# Reading an antibody interface with a polyketide cyclase

Target, a polyketide cyclase from Pseudomonadota: MKEETTFDFNMSALRVWSLISDLRGYARWHPIYRIAGDAERGAEMDVTWLLFKGDRKMTTQMVINRLTKPQLIGWQMGVKGFLTFDERYEIEPIANGVSIHHSVECRGIIGGLVGRMMRKGLRRTMRVQDAAFLALLRRQSRLPGRSMRHHRRPIKPPPPPPGAAND

Starting antibody Fv: VH: QVQLVQSGAEVKKPGASVKVSCKAFGYTSTPYFIHWVRQAPGQGLEWVGWIFTAGGTTNYAQKFQGRVTMTRDTSISTAYMELSRLRSDDTAVYYCARSPLLPPSFQIWGQGTMVTVSS VL: DIQMTQSPSSVSASVGDRVTIACRASESVSKYLNWYQQRPGKAPQLLIYAANNLQSGVPSRFSGSGSGTDFTLTINSLQPEDFATYYCQQTGRMPFTFGGGTKLEIK

Structure prediction before any mutation:
């Protein structure tokens, strides 16, 4: 089971890549993930999920399984064969910037069941992540005129909890 | 706060069946796994299988396939393991343990249920 | 199935010692390796999950390390209550399998 979103932004593919591939830098903008490693193909690292507004944390392993600069970054979180969340970002150049394709797929023995059970939660989580990334892109943009927002209603990212650095 | 309490010790003859219960106490807001692990006297830990509480999906170690059935009753927060066609080498303490979806880790254990199989 | 080999099978040590227990997987399990403590007559208790993450309530003298096939559990200042059997468990591939255990005896 796979959930997908797409949005456009008026920024070069290399600039978008530099932001999405800075995995340690997610701590400054990402509402959910705290990642303890750098983007290298096949790299294994811890990812911590900030759940319930940061009141609970869950740490699992993440593997970078796609890395093609500046077009594609993807990773697998969880236990292969049992339950994984396979996430990727694909950056496609277009006439006025890039089109950013974001997907998450549940795989493994229980992936179909978990995917069905969590479908609405997964969609909401992706909207929150996309809104946070778009906000980052807007802060980094110096171009005249903003990229046109497509008609999806934005969701405010949750603020980082006070004391999130105390794990 | 979360606690798993198992049914009492059982003495069985070869060829019989045994059904062990595992009742969860305390609040739980998310789906979880109940794993079953056994330990023969003086021996190590052996994984028997799991049941996923949010639908009753099960997975059994190959050694037990065809002899074990795991069920749950969500209305009373209780999981069950039934082992049939008992042999003397099924004599063990049977534990239930709770695991989150990820990462798999047996965070809360029942006290164990001794099952003795003797003629 | 992934075979888990623990060494040593037993160890005797004194209070205050540093003890290291090894666990080796027959195939890579990434960081999906748990450590459990089992005191005599009691159920196992989770000490460490995902190789190096300390479970809530576990004393900081316990630590874990490793990735792939080779893992260690370290107790940095052995206390009398640490007399127990220790088990590793891989959760990188079904079926989840345990090591044979390491019995720690306190002098």
């Amino acid at each position: 089971m796979k959930e997908e979103t797409t949005f456009d932004f008026n920024m070069s593919a290399l600039r978008v890549w530099s932001l999405i591939s800075d995995l340690r830098g997610y701590a400054r903008w990402h509402p959910i993930y705290r990642i303890a490693g750098d983007a290298e193909r096949g790299a294994e690292m811890d990812v911590t999920w900030l759940l319930f507004k940061g009141d609970r944390k869950m740490t699992t392993q993440m593997v970078i399984n796609r890395l093609t600069k500046p077009q594609l970054i993807g990773w697998q979180m969880g236990v292969k064969g049992f339950l994984t969340f396979d996430e990727r970002y694909e950056i496609e150049p277009i006439a006025n910037g890039v089109s950013i394709h974001h997907s998450v797929e549940c795989r493994g023995i229980i992936g179909g069941l978990v995917g069905r059970m969590m479908r609405k939660g997964l969609r909401r989580t992706m909207r929150v992540q996309d809104a946070a990334f778009l906000a980052l892109l807007r802060r980094q943009s110096r171009l005249p005129g903003r990229s046109m927002r497509h008609h999806r209603r934005p969701i405010k990212p949750p603020p980082p909890p006070p004391g999130a650095a105390n794990d | 706060q979360v606690q798993l309490v198992q049914s009492g010790a059982e003495v069985k003859k070869p060829g019989a069946s045994v059904k062990v219960s595992c009742k969860a106490f305390g609040y739980t807001s998310t789906p979880y796994f109940i794993h079953w692990v056994r330990q023969a006297p003086g021996q190590g830990l052996e994984w028997v299988g799991w049941i996923f509480t949010a639908g009753g999906t099960t997975n059994y170690a190959q050694k037990f396939q065809g002899r074990v059935t795991m069920t749950r009753d969500t209305s009373i927060s209780t999981a069950y393991m039934e082992l049939s066609r008992l042999r003397s080498d099924d004599t063990a303490v049977y534990y239930c343990a709770r695991s989150p979806l990820l990462p798999p880790s047996f965070q809360i254990w029942g006290q164990g249920t001794m099952v003795t199989v003797s003629s | 199935d992934i075979q888990m080999t623990q060494s040593p099978s037993s160890v005797s040590a004194s209070v205050g010692d540093r003890v290291t227990i090894a666990c080796r997987a027959s195939e890579s399990v990434s960081k999906y390796l748990n450590w459990y403590q089992q005191r005599p007559g009691k159920a196992p208790q989770l000490l460490i999950y995902a190789a190096n993450n300390l479970q809530s309530g576990v004393p900081s003298r316990f630590s874990g390390s490793g990735s792939g096939t080779d893992f260690t559990l370290t107790i940095n200042s052995l206390q009398p209550e640490d007399f127990a059997t220790y088990y590793c468990q891989q959760t990188g591939r079904m079926p989840f399998t345990f090591g044979g255990g390491t019995k720690l005896e306190i002098k």

Numbering is sequential along each chain rather than by an antibody scheme. Binder residues are marked VH or VL, and unmarked residues belong to the target. All structures and binding effects here were computed, and none is an experimental finding.

The site was largely hydrophobic. The VH loops met helical I110, L113, V114 and M117, strand residues M58, T59, F82, L83 and F85, and loop residues G78 and V79. Beside this patch, CDR-L1 engaged polar D46 and Q61.

Each candidate was made from the best design so far, the incumbent, and compared with it. Replacements were carried forward only when their candidate became the incumbent.

## 1. VH L102N + VL N52H

VH L102, in CDR-H3, lay against M58, G78, V79, L83 and F85, while VL N52, in CDR-L2, only grazed D46. The prediction flagged a possible large loss of affinity.

The candidate could not be placed reliably on the target, so its contacts were unknown. A polar amide was plausibly a poor substitute for leucine among so many nonpolar groups.

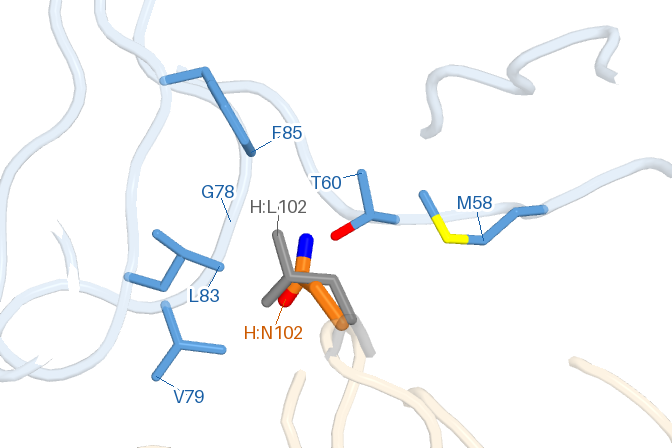
VH L102N laid onto the earlier pose, with the old side chain gray, the new one orange, and target M58, T60, G78, V79, L83 and F85 blue. Each close-up shows one of several predicted models, with close polar atoms joined by dashes; only those that persist from model to model count as bonds in the text.

## 2. VH W50L + VH F52L

Both aromatics belonged to CDR-H2: VH W50 touched F82 and I110, and VH F52 covered L113, V114 and M117. As modelled, the pair probably left the antibody binding less tightly.

VH L50 kept only F82 and VH L52 only L113. Contacts appeared elsewhere, including VH A54 with M117 and a salt bridge from VH R98 to D167, but apparently did not make up for the rings' coverage of the helix.

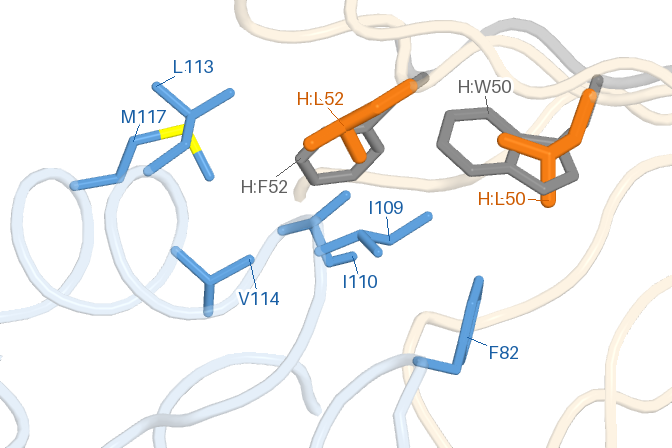
VH W50L + VH F52L with target F82, I109, I110, L113, V114 and M117.

## 3. VH L102T + VL Y32L

VH L102 occupied the patch around V79, L83 and F85. VL Y32, in CDR-L1, rested on Q61, G78 and V79 and hydrogen-bonded to the backbone of Q61 and G78. For predicted binding, these replacements were very harmful.

No dependable pose emerged. Threonine is shorter and more polar than leucine, and leucine lacks tyrosine's hydroxyl, so either change could have been responsible.

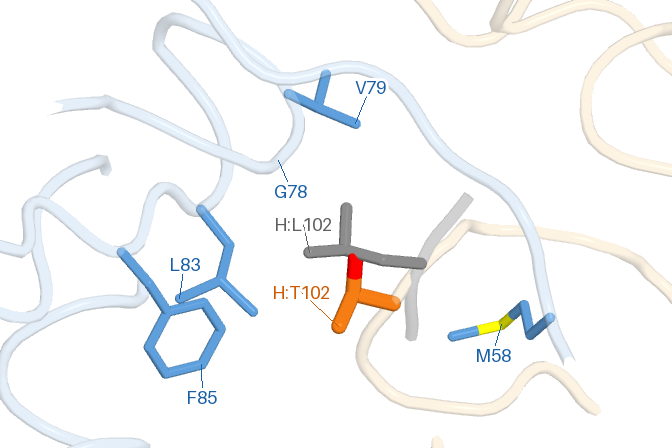
VH L102T with target M58, G78, V79, L83 and F85.

## 4. VH F52W + VL Y32N

VH F52 lay along L113, V114 and M117, and VL Y32 bridged the backbone of Q61 and G78. Set against the incumbent, the candidate was computed to be worse.

VH W52 retained L113 and M117 but lost V114. VL N32 merely brushed V79, probably being too short to reach the tyrosine's hydrogen-bond partners. The two effects could not be separated.

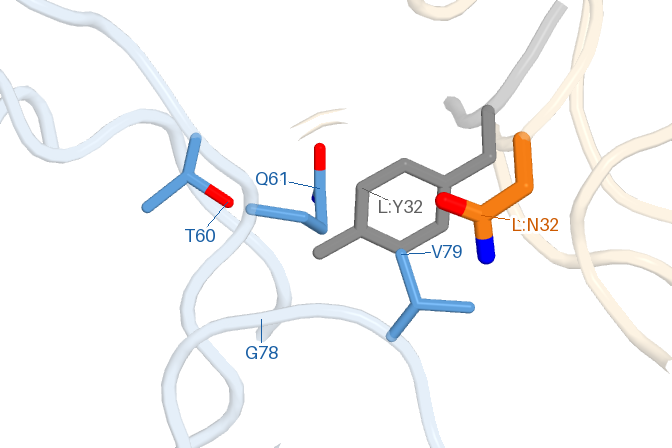
VL Y32N with target T60, Q61, G78 and V79.

## 5. VH P103M + VL N53S

VH P103, in CDR-H3, sat against T59, and VL N53, in CDR-L2, lightly touched D46 and T59. This pair raised a flag for a possible steep fall in predicted affinity.

The binding position became uncertain. The modest original contacts did not explain so large an effect, but proline restricts the backbone and may have held neighbouring VH L102 in place.

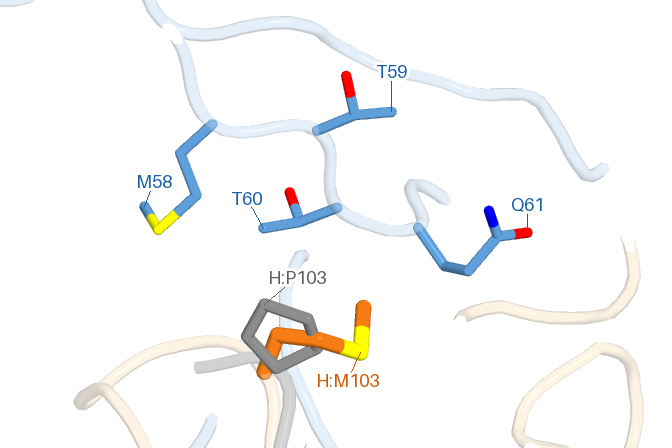
VH P103M with target M58, T59, T60 and Q61.

## 6. VH F33Y + VL Y32T

VH F33, in CDR-H1, contacted F82 and I110, while VL Y32 held Q61, G78 and V79. The prediction was that these replacements probably loosened binding.

VH Y33 kept both partners, but VL T32 only skimmed T59 and T60, and the pose shifted. VL S30 gained a hydrogen bond to D46, whereas VH L101 lost L83 and VH L102 lost G78 and F85. The VL tyrosine may therefore have helped to seat CDR-H3.

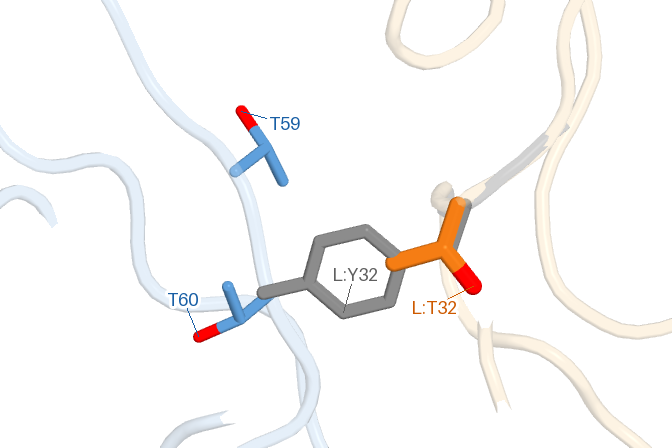
VL Y32T with target T59 and T60, the old binder laid onto the new pose.

## 7. VH W50G + VL F96I

VH W50 and VL F96, the latter in CDR-L3, both pressed on F82, and the tryptophan also reached I110. For binding to the target, the pair was predicted to be severely damaging.

No trustworthy complex was obtained. Glycine removed an entire side chain and isoleucine replaced a flat ring, which probably dismantled much of the enclosure around F82.

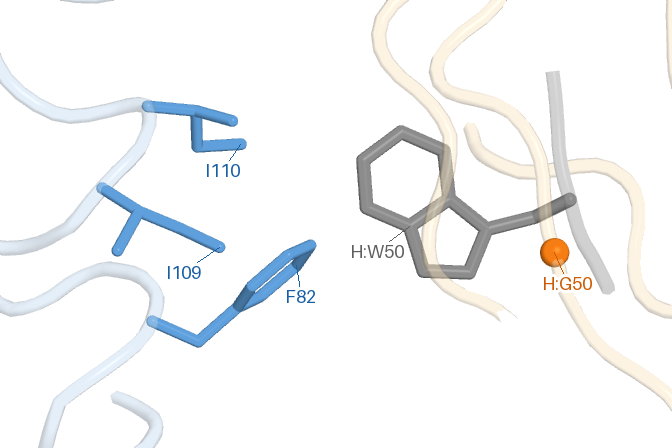
VH W50G with target F82, I109 and I110.

## 8. VL Y49T + VL R93Q

Framework residue VL Y49 scarcely reached T59, and VL R93, in CDR-L3, had no persistent target contact. Compared with the incumbent, the candidate was predicted to be better, and it took over with both replacements.

Neither new residue touched the target consistently, although VH L102 gained T60. The contacts offered little explanation; an indirect adjustment of CDR-H3 was possible, but could be credited to neither replacement alone.

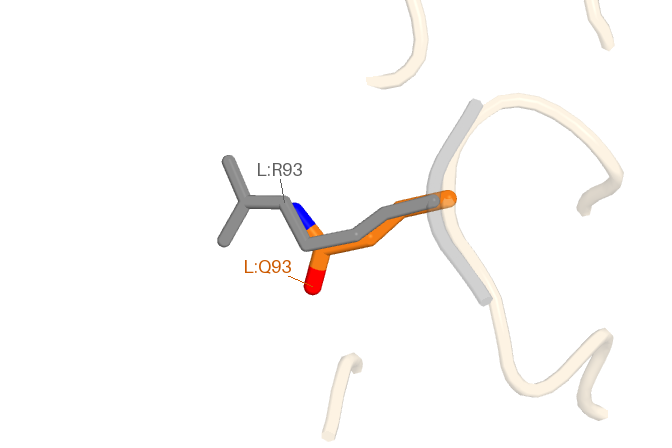
VL R93Q, with no target residue near enough to be drawn.

## 9. VH P103N + VL T49Y

VH P103 now made only glancing contact with M58 and T59. VL T49, which had no steady partner, reverted to tyrosine. The computation flagged a possible major drop in affinity.

The pose was unresolved. Both candidates lacking VH P103 had now fared very badly, consistent with a role in loop shape, although the reversion could also have contributed.

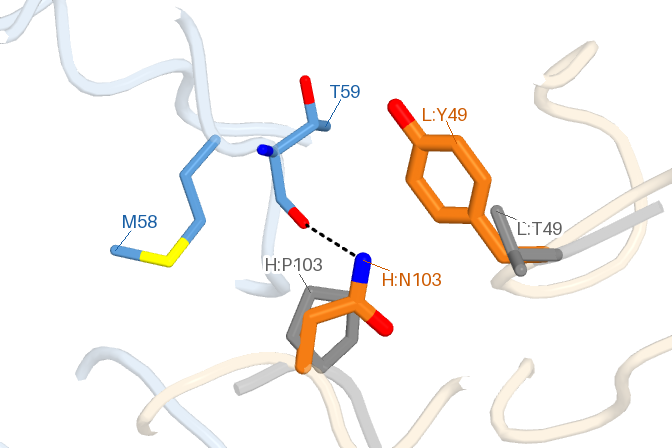
VH P103N + VL T49Y with target M58 and T59.

## 10. VH T30H + VH L101Y

VH T30, in CDR-H1, grazed R56, and VH L101, in CDR-H3, lay against L83 and V114. In the model, the replacements probably left the antibody binding far less tightly.

VH H30 had no lasting contact. VH Y101 kept L83 and V114 and added M117 and M118, while VH L102 lost T60. The contacts alone did not explain the loss; perhaps the bulky ring strained the loop or buried an unpaired hydroxyl.

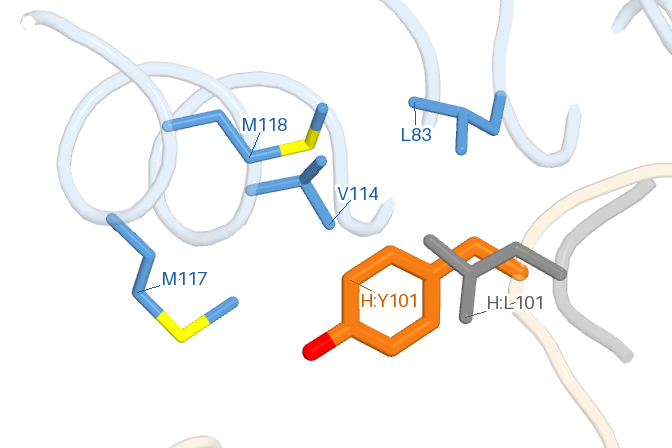
VH L101Y with target L83, V114, M117 and M118.

## 11. VH F33A + VH P104V

VH F33 touched F82 and I110, and VH P104, in CDR-H3, touched V79 and F82. For modelled binding, the combination was harmful.

VH A33 lost steady contact, and VH V104 kept only F82. CDR-H2 gained packing on I110 and M117, but VH L101 lost V114 and VH L102 lost T60. Alanine may have been too small, or removing proline may have unsettled CDR-H3.

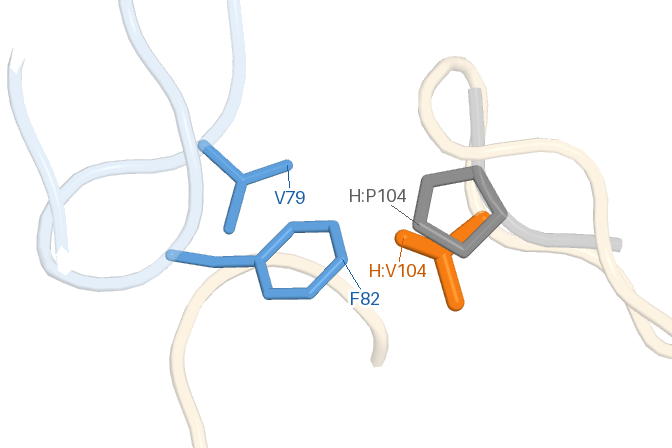
VH P104V with target V79 and F82.

## 12. VH F33V + VH A54P

VH F33 still met F82 and I110, while VH A54, in CDR-H2, just reached M117. Against the incumbent, the computed result was better, and both replacements were carried forward.

VH V33 kept F82, and VH P54 settled against M117. VH F52 picked up I110, VH T57 gained I109, and VL S30 moved its hydrogen bond from E44 to Q61, although CDR-L1 lost some packing. Valine may have let CDR-H2 approach the helix, and proline may have stiffened that loop; their shares were unknown.

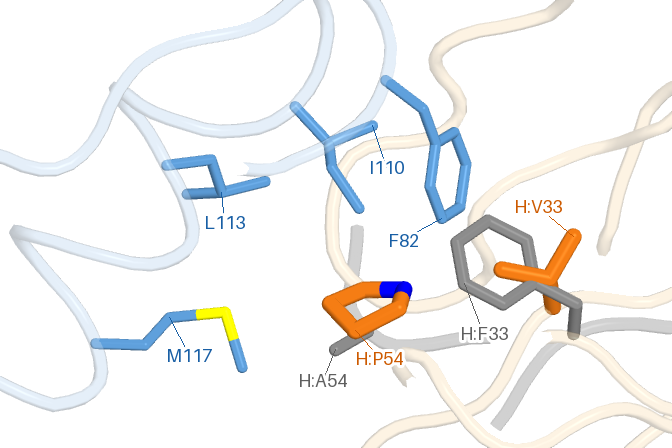
VH F33V + VH A54P with target F82, I110, L113 and M117.

## 13. VH T57L + VH L101E

VH T57, in CDR-H2, rested on I109, and VH L101 now contacted L83, I110 and V114. The prediction flagged a possible loss of affinity.

VH L57 moved to I110, and VH E101 kept L83 and I110 but not V114. VH V33 also lost F82, and VL M94 lost G81. Placing a carboxylate among hydrophobic side chains was a likely cost.

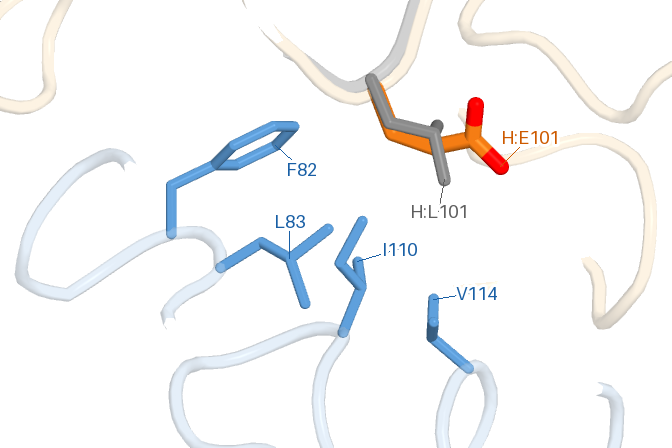
VH L101E with target F82, L83, I110 and V114.

## 14. VH T57L + VL M94Q

VH T57 touched I109, and VL M94, in CDR-L3, covered G81 and F82. By prediction, the antibody probably bound about as tightly as before, and the incumbent stayed.

VH L57 met I110 and L113, and VL Q94 kept F82, while VH V33 lost F82 and VL Y32 lost T60. Unless opposing effects cancelled, both positions were tolerant, which pointed to VH L101E as the main liability in candidate 13.

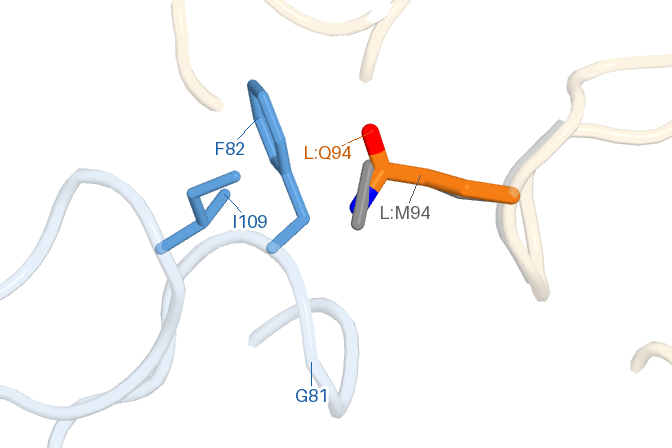
VL M94Q with target G81, F82 and I109.

## 15. VH P54Q + VL T49Y

VH P54 lay on M117, and VL T49 had no regular target contact. For expected binding, this pair was detrimental.

VH Q54 still touched M117, and VL Y49 found no steady partner. VH L102 and VL Y32 both lost T60, and the VL S30 hydrogen bond returned to E44. Lost proline rigidity or an indirect effect of the restored tyrosine could each have mattered.

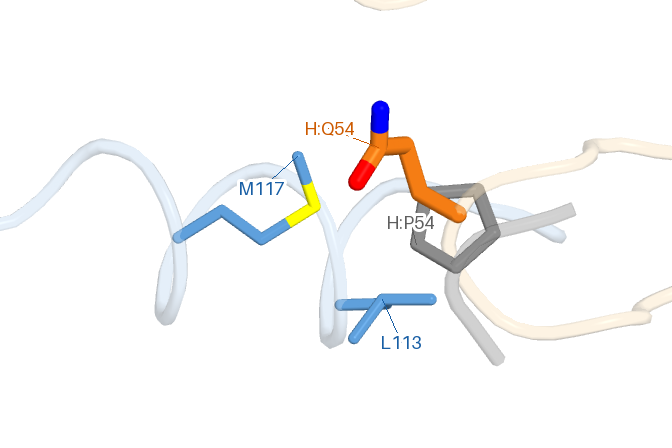
VH P54Q with target L113 and M117.

## 16. VH L102T + VL K31R

VH L102 contacted T60, G78, V79, L83 and F85, and VL K31, in CDR-L1, formed a salt bridge with D46. Relative to the incumbent, the candidate was predicted to be far worse.

VL R31 preserved the salt bridge and added packing against D46 and Q61, but VH T102 only brushed M58, G78 and F85. Lost hydrophobic packing was the likelier cause, in keeping with the other candidates lacking this leucine.

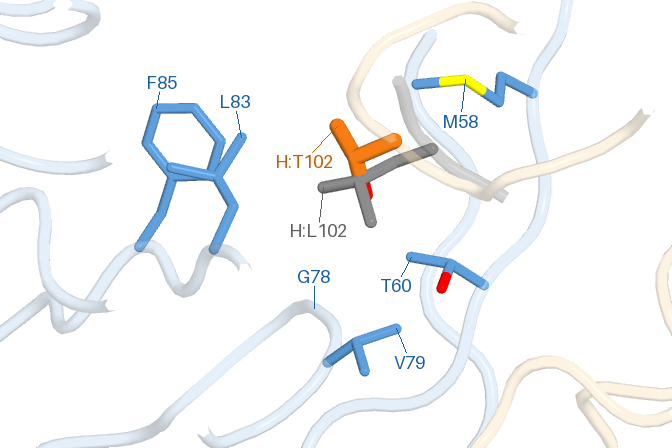
VH L102T with target M58, T60, G78, V79, L83 and F85.

## The final design and what the target favored

Candidate 12 was the overall best. It carried VH F33V + VH A54P + VL Y49T + VL R93Q, had a confidently modelled interface, and was predicted to bind far better than the starting design.

Final sequence: VH: QVQLVQSGAEVKKPGASVKVSCKAFGYTSTPYVIHWVRQAPGQGLEWVGWIFTPGGTTNYAQKFQGRVTMTRDTSISTAYMELSRLRSDDTAVYYCARSPLLPPSFQIWGQGTMVTVSS VL: DIQMTQSPSSVSASVGDRVTIACRASESVSKYLNWYQQRPGKAPQLLITAANNLQSGVPSRFSGSGSGTDFTLTINSLQPEDFATYYCQQTGQMPFTFGGGTKLEIK

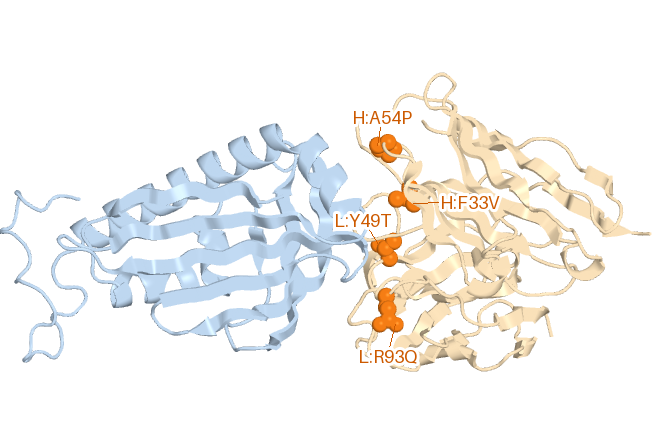
The final complex, with the target pale blue, the binder pale orange, and side chains that differ from the start as orange spheres.

The predictions favored a hydrophobic centre with a polar edge, although paired replacements made each single-position lesson an inference. At the centre they favored leucine at VH 102 against V79, L83 and F85, and at VH 101 against L83, I110 and V114, followed by prolines at VH 103 and 104. F82 and the helix were best served by aromatic VH W50 and VH F52 with compact VH V33 and VH P54.

At the edge, the preferred design kept VL Y32 for backbone hydrogen bonds and a positive charge at VL 31 facing D46. VL T49 and VL Q93 helped as a pair without steady target contact, while VH 57 and VL 94 appeared to allow variation.

The predictions disfavored candidates with a polar residue at VH 102, a charged or bulky one at VH 101, fewer CDR-H3 prolines, or no ring at VH 50 or VL 32. Touching more target residues was no guarantee of better predicted binding.